# Mutating a nanobody against a Ycf34 family protein

The nanobody covers a surface of its target, a Ycf34 family protein, made up of a largely polar helix, hydrophobic side chains on nearby strands, and a loop.

Target sequence: MCICVNCAYVDRCQTYHTVETVHQQPHLSEEPDFEPVHPLINVNLYDHGQGMEWDVVGCESFTEETGRWARLRPGELIPT

Starting nanobody: EVQLVESGGGLVQAGGSLRLSCVASGISIDDGLNAWYRQPPGNERDWVATIADYLTPDADSVKGRFTVSRDNAKNTLYLQMNSLEPEDTATYYCWDKDNNIWGQGTLVTVSS

Backbone model:
Amino acid sequence: MCICVNCAYVDRCQTYHTVETVHQQPHLSEEPDFEPVHPLINVNLYDHGQGMEWDVVGCESFTEETGRWARLRPGELIPT
Amino acid sequence: EVQLVESGGGLVQAGGSLRLSCVASGISIDDGLNAWYRQPPGNERDWVATIADYLTPDADSVKGRFTVSRDNAKNTLYLQMNSLEPEDTATYYCWDKDNNIWGQGTLVTVSS
């Protein structure tokens, strides 16, 4: 579970935009303008490295706004 | 035809540097996930480094020594390898996730 879904910057964040690309999810923004400080990313590999899952587990720029992703995409399931 | 072709491998002494290239044909690699993997002799293929959008994470085994980049004008993926160690000896492959295609590989041998 990526912490970014509860971050005030989720729809502007270059790190989260990249996570969306890796997970083949639709982008909240096509041109994110925010570069976060020190995102901590776990890269989990499966299927002999052909499967890849990125999880942002920390970030110095994290600004908590619980439920922000869900408010931007009402009625949609939160990506895991 | 769709293919990826690696080049730039060879014999290099420990502590040296080498730059690998991966030229894509029939597909574009400028917006997506591309990666380098390596297969040491007698071992399984291991992840080395990825480039996707704004980030380029690398495996702990190469942390800070290898840099992946793309040149969109040449449709080419690069791997700059510095401070090479004998343990880096392997066949290096580039991979395009969207089309799930691999190159044929380029051999890198690092001698003591």
């Amino acid at each position: 579970m990526c912490i970014c879904v509860n971050c005030a910057y989720v729809d502007r964040c270059q790190t989260y935009h990249t996570v969306e690309t890796v997970h083949q999810q639709p982008h909240l923004s096509e041109e994110p303008d925010f570069e976060p400080v020190h995102p901590l990313i776990n890269v989990n590999l499966y299927d002999h490295g052909q499967g890849m899952e990125w999880d942002v587990v920390g970030c110095e720029s994290f600004t908590e706004e619980t439920g922000r992703w869900a408010r931007l995409r009402p009625g949609e399931l939160i990506p895991t | 035809e769709v293919q990826l072709v690696e080049s730039g491998g060879g014999l290099v002494q420990a502590g040296g540097s080498l730059r690998l290239s991966c030229v894509a044909s029939g597909i574009s690699i400028d917006d997506g996930l591309n990666a380098w993997y390596r297969q040491p002799p007698g071992n399984e293929r291991d992840w080395v480094a990825t480039i996707a959008d704004y980030l380029t994470p690398d495996a702990d085994s190469v942390k800070g020594r290898f840099t992946v980049s793309r040149d969109n004008a040449k449709n080419t993926l690069y791997l700059q390898m510095n401070s090479l160690e004998p343990e880096d000896t392997a066949t290096y492959y580039c991979w395009d996730k969207d089309n799930n295609i691999w190159g044929q590989g380029t051999l890198v041998t690092v001698s003591s």

Nothing here is measured: structures and outcomes alike are computed predictions. Numbering is sequential along each chain and follows no antibody scheme. Every mutation is in the binder and is made on the running best, initially the starting nanobody.

1. True or false: L33S, A52V and D53L together change predicted binding very little. True, and the running best stays. In CDR1, S33 gives up target V22, and in CDR2, L53 cannot hydrogen-bond to target H17 and T21. The binder's larger V52 settles against target T18, T21, V22 and W54, perhaps offsetting those losses.

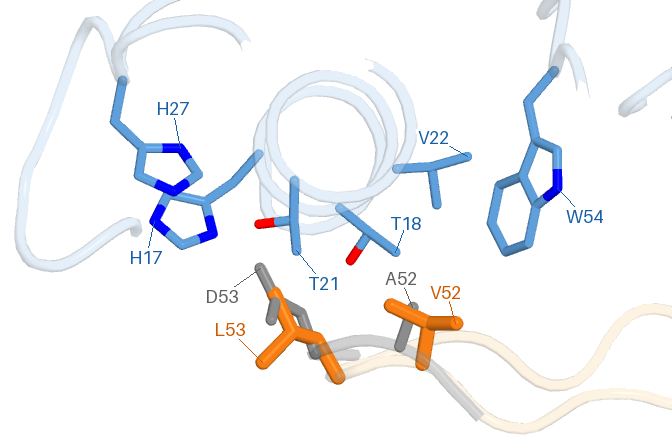
D53L and A52V near target H17, T18, T21 and W54, with old side chains gray, new ones orange and target residues blue. The close-ups each come from a single predicted structure, whose polar contacts are dashed; the description keeps to bonds found in a majority of the models.

2. Suppose W95N is introduced into CDR3. What happens to predicted binding? Probably little, so the mutation is not kept. The tryptophan rests against target Q50, while the smaller asparagine finds no lasting partner, suggesting that this contact contributes little here.

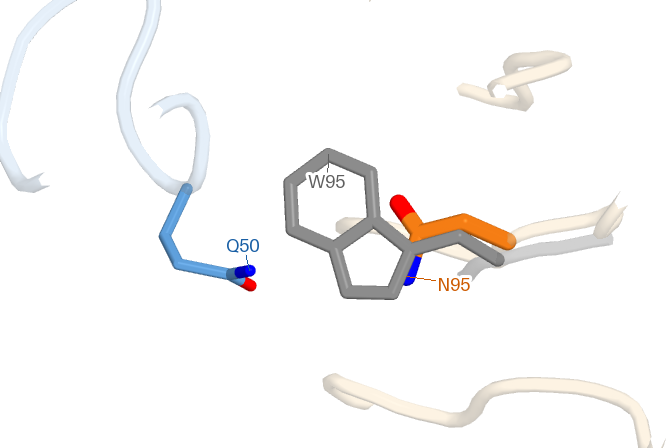
W95N beside target Q50.

3. What is the predicted effect of K97R on binding? Positive. This CDR3 lysine only grazes target V22 and Q24. Arginine lies against both and hydrogen-bonds to the backbone of target T21 and V22, its broad guanidinium group plausibly suiting carbonyls at the helix end. Binder N100 also gains a hydrogen bond to target Q50. R97 is carried forward.

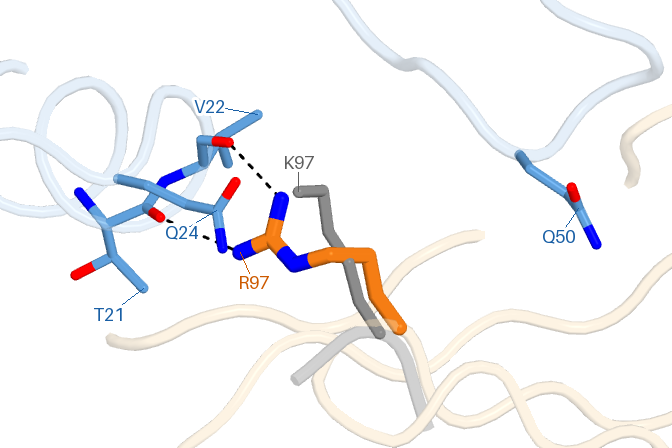
K97R with target T21, V22, Q24 and Q50.

4. Is the design with Y54T, W95H and R97Q predicted to bind better than the running best, worse, or the same? Worse. Binder T54 loses target Q14, H17, T18 and P32, H95 only skims the target loop, and Q97 lacks arginine's backbone bonds. Binder D53 also trades its bonds to target H17 and T21 for one to T18. No single mutation can be blamed.

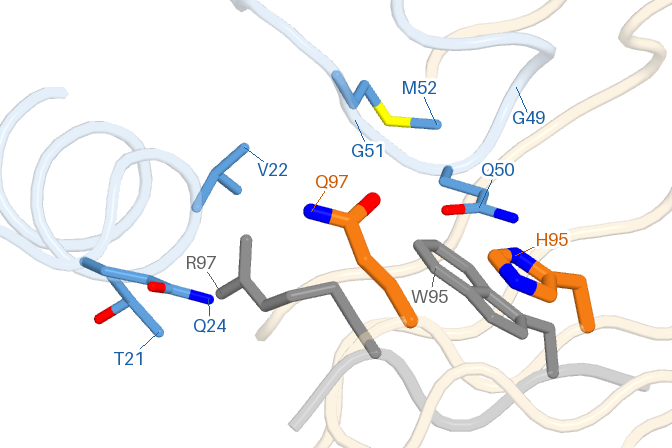
R97Q and W95H near target T21, V22 and Q50.

5. If we swap in D53E, L55I and P57V, is the binder expected to hold on any differently? Yes, it holds on better, and all three CDR2 mutations are kept. The longer E53 retains hydrogen bonds to target H17 and T21 and adds T18, both side chain and backbone. Binder I55 and V57 preserve their predecessors' contacts, including target I41, V43 and W54. Glutamate's reach may explain the gain, though it is not isolated here.

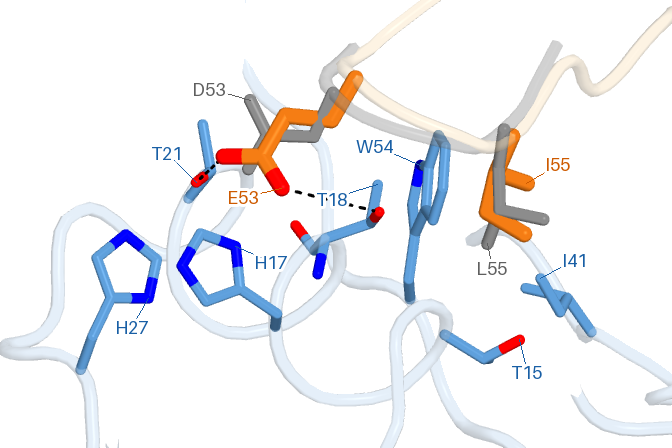
D53E and L55I with target H17, T18, T21, I41 and W54.

6. True or false: L33W, I55P and V57I leave predicted binding almost unchanged. False; it deteriorates greatly. The original residues cover target V22, I41, V43 and W54, but this design cannot be placed reliably, so its contacts offer no explanation. Proline may distort CDR2, or tryptophan may be too bulky.

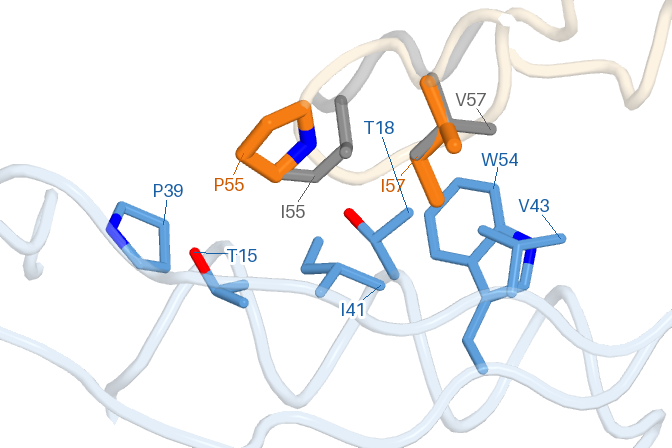
I55P and V57I overlaid on the earlier pose, near target I41, V43 and W54.

7. Suppose the binder receives L33F, N34D and Y54H. How does predicted binding respond? It improves, making this the running best. F33 spans target V22 and M52, where leucine reaches only V22. Position 34 has no lasting contact either way, and H54 gives up tyrosine's contacts. Framework Y37 gains packing and a backbone hydrogen bond at target H48. The wider hydrophobic contact of F33 is a plausible contributor.

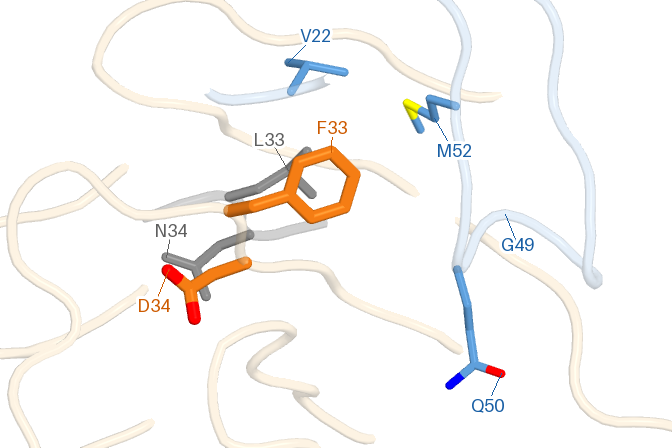
L33F and N34D with target V22, G49, Q50 and M52.

8. What, briefly, is the predicted effect of R97K on binding? Strongly negative. Lysine keeps the charge but loses the bonds to the backbone of target T21 and V22, so arginine's shape and hydrogen-bond donors appear to matter. Binder Y37 also loses its bonds to target H48 and Q50.

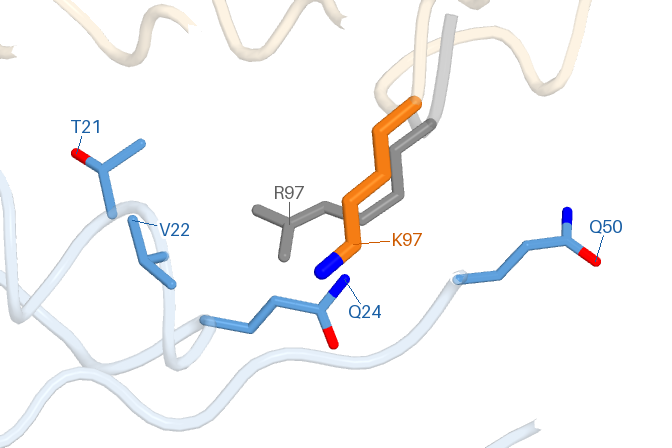
R97K beside target T21, V22 and Q24.

9. With F33S, A52S and R97F, is predicted binding better, worse or the same? Much worse. Binder S52 still meets target W54, but the small S33 no longer bridges target V22 and M52. The ring of F97 has no donors to replace arginine's hydrogen bonds and only brushes the target.

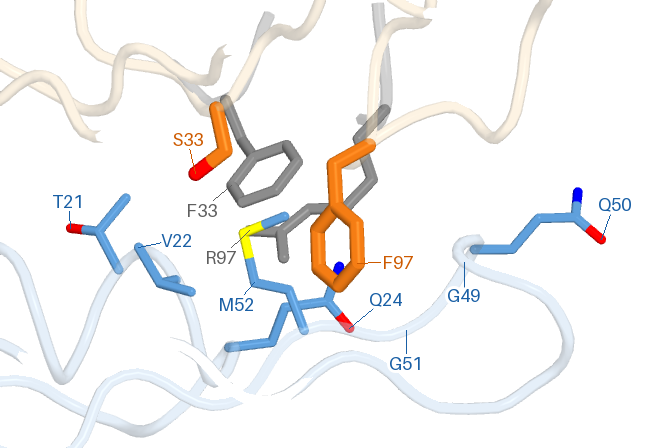
R97F and F33S near target T21, V22, Q24 and M52.

10. Do F33L, E53Y and R97A alter the binder's modelled grip? Yes, it loosens greatly. L33 loses target M52, Y53 exchanges glutamate's hydrogen bonds for a contact with target Q14, and A97 makes no lasting contact. Losing both polar anchors on the helix probably contributes.

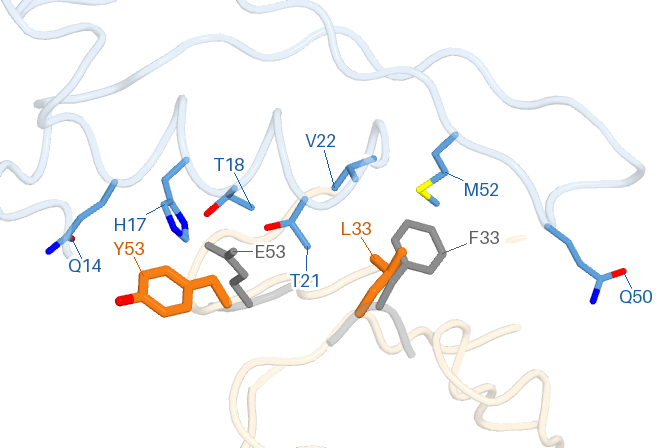
E53Y and F33L with target Q14, H17, T18, V22 and M52.

11. True or false: D31A, T50D and V57Y make little difference to predicted binding. False; it falls sharply, and no reliable placement emerges. Beforehand, binder D31 only grazes target T21, while binder T50 and V57 both touch target M52. A charge or a large ring may fit that hydrophobic patch poorly, but there are no new contacts to confirm it.

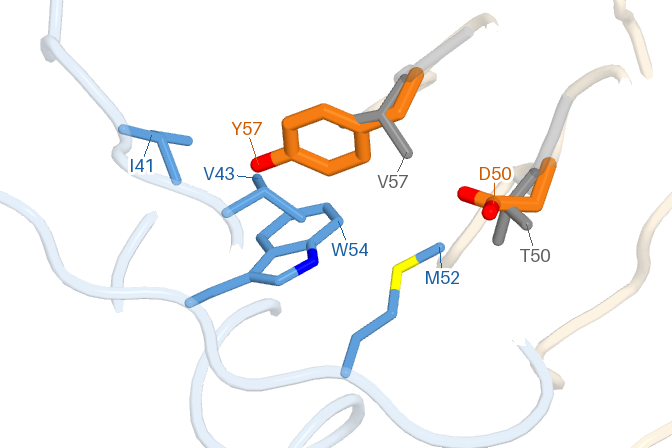
V57Y and T50D overlaid on the earlier pose, near target M52 and W54.

12. Suppose T50A, E53Y and R97K are introduced. What becomes of binding? It is predicted to weaken greatly. Binder A50 still touches target M52. Y53 lies against target H17, T18 and T21 without hydrogen-bonding to them, and binder K97 leaves the helix. Packing alone seems a poor substitute on this polar surface.

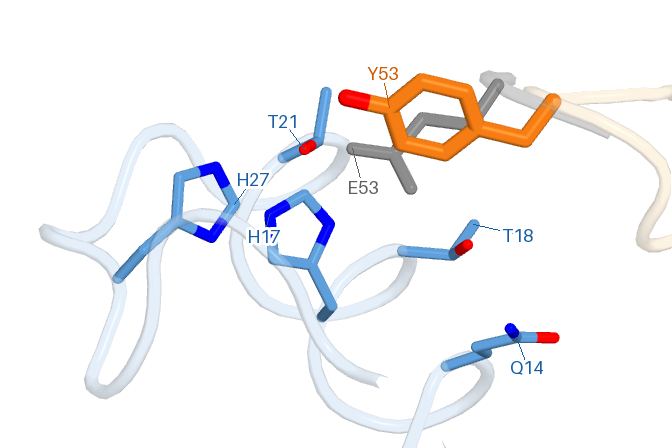
E53Y beside target H17, T18 and T21.

13. In short, what effect is E53N expected to have on binding? A large negative one. The shorter, neutral asparagine touches only target T18 and makes none of glutamate's hydrogen bonds. As a lone mutation, it shows how much the prediction depends on position 53.

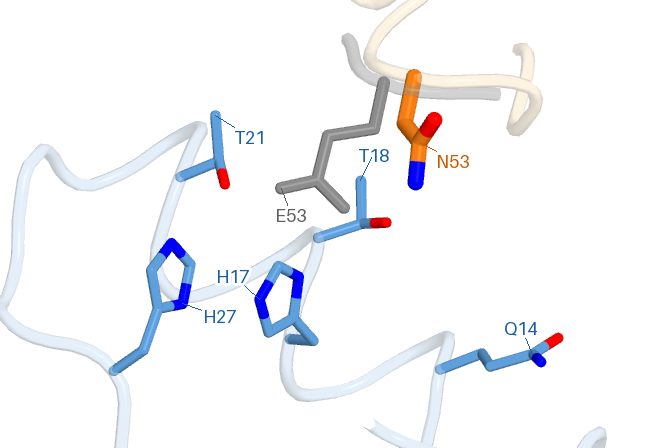
E53N with target H17, T18 and T21.

14. Is E53Q better than the running best for predicted binding, worse, or the same? Far worse. Glutamine matches glutamate's length and still bonds to target H17 and T18, but loses T21 and the T18 backbone. The site seems to need the charged carboxylate as well as the reach.

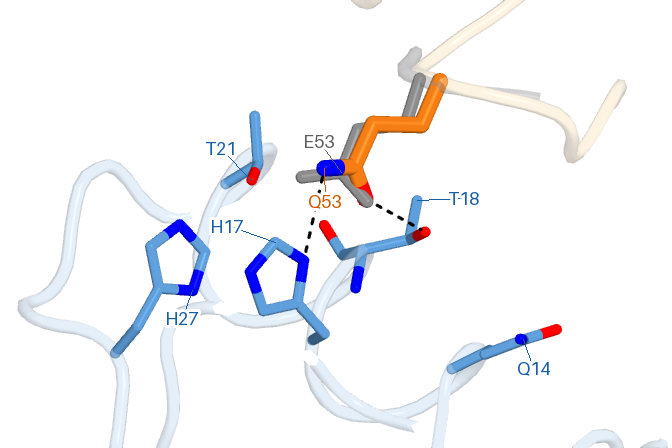
E53Q near target H17, T18 and T21.

15. If we swap in F33M, E53D and R97P, does the predicted hold change? Yes, it is much weaker. M33 reaches target V22 but not M52, the shorter D53 bonds only to target T18, and P97 has no stable contact. Charge without reach may be insufficient at 53, though the other mutations cloud that reading.

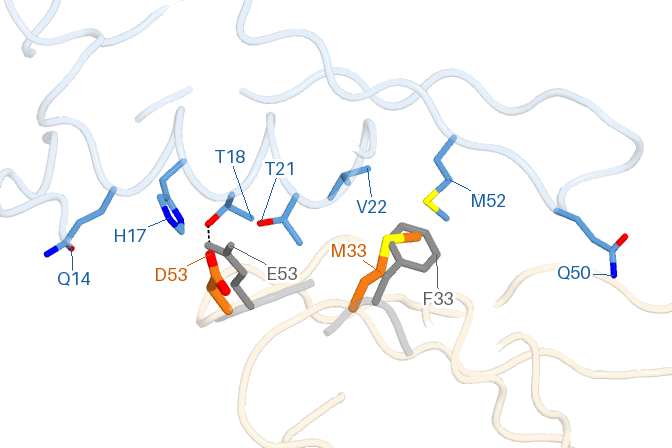
E53D and F33M with target T18, T21, V22 and M52.

16. True or false: V57T, W95F and R97L hardly affect predicted binding. False; it declines. T57 keeps target W54 while exchanging M52 for V43, and F95 still meets target Q50. L97 rests on target M52 instead of bonding to the helix, a hydrophobic contact that may only partly compensate.

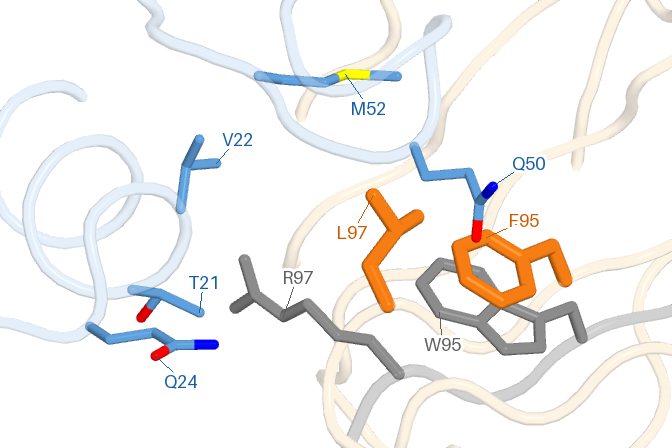
R97L and W95F near target V22, Q50 and M52.

17. Suppose E53D, I55L and R97K restore those starting residues. What happens to predicted binding? It drops steeply. No dependable bound arrangement emerges, so new contacts cannot be read. The mutations remove both E53 and R97, whose hydrogen bonds to the target helix are probably missed.

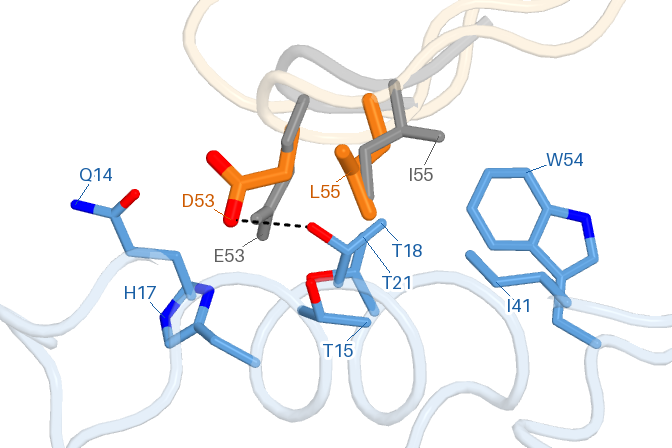
E53D and I55L with target H17, T18, T21, I41 and W54.

18. What is the modelled effect of F33N on binding? Negative. The small, polar asparagine scarcely reaches target V22 and loses M52, while binder Y37 loses its bonds to target H48 and Q50. This lone mutation supports a role for phenylalanine's hydrophobic ring.

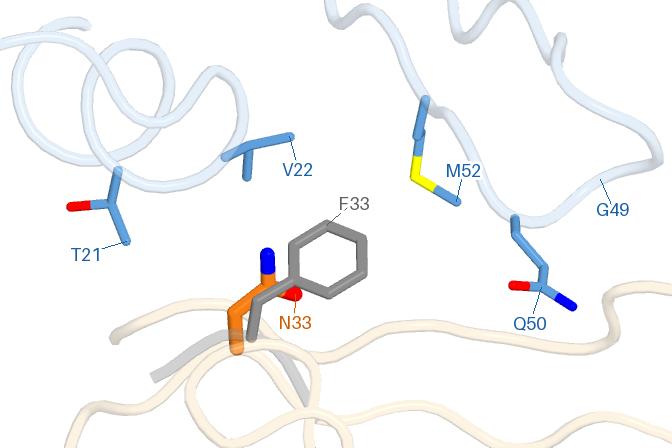
F33N beside target V22 and M52.

The best design overall is design 7, predicted to bind far better than the start. It carries L33F, N34D, D53E, Y54H, L55I, P57V and K97R.

Final sequence: EVQLVESGGGLVQAGGSLRLSCVASGISIDDGFDAWYRQPPGNERDWVATIAEHITVDADSVKGRFTVSRDNAKNTLYLQMNSLEPEDTATYYCWDRDNNIWGQGTLVTVSS

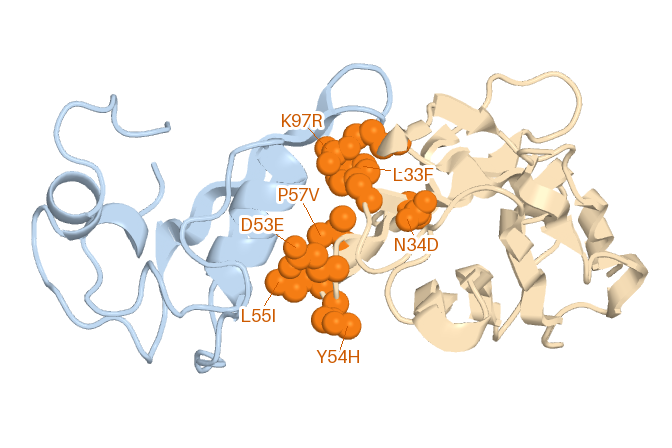
The final complex, with the target pale blue, the binder pale orange and side chains that differ from the start as orange spheres.

The predictions favor two polar anchors on the target helix: glutamate at binder position 53, bonding to target H17, T18 and T21, and arginine at 97, bonding to the backbone of target T21 and V22. They also favor phenylalanine at 33, bridging target V22 and M52. In the best design, binder W47, I55 and V57 cover the hydrophobic strands, and binder Y37 bonds to the target loop's backbone, although none of these is tested alone.

The predictions argue against even conservative changes to the anchors, such as glutamine or asparagine at 53 and lysine at 97, and against asparagine at 33. Proline at 55, aspartate at 50 and tyrosine at 57 also deserve caution, though each appears only alongside other mutations.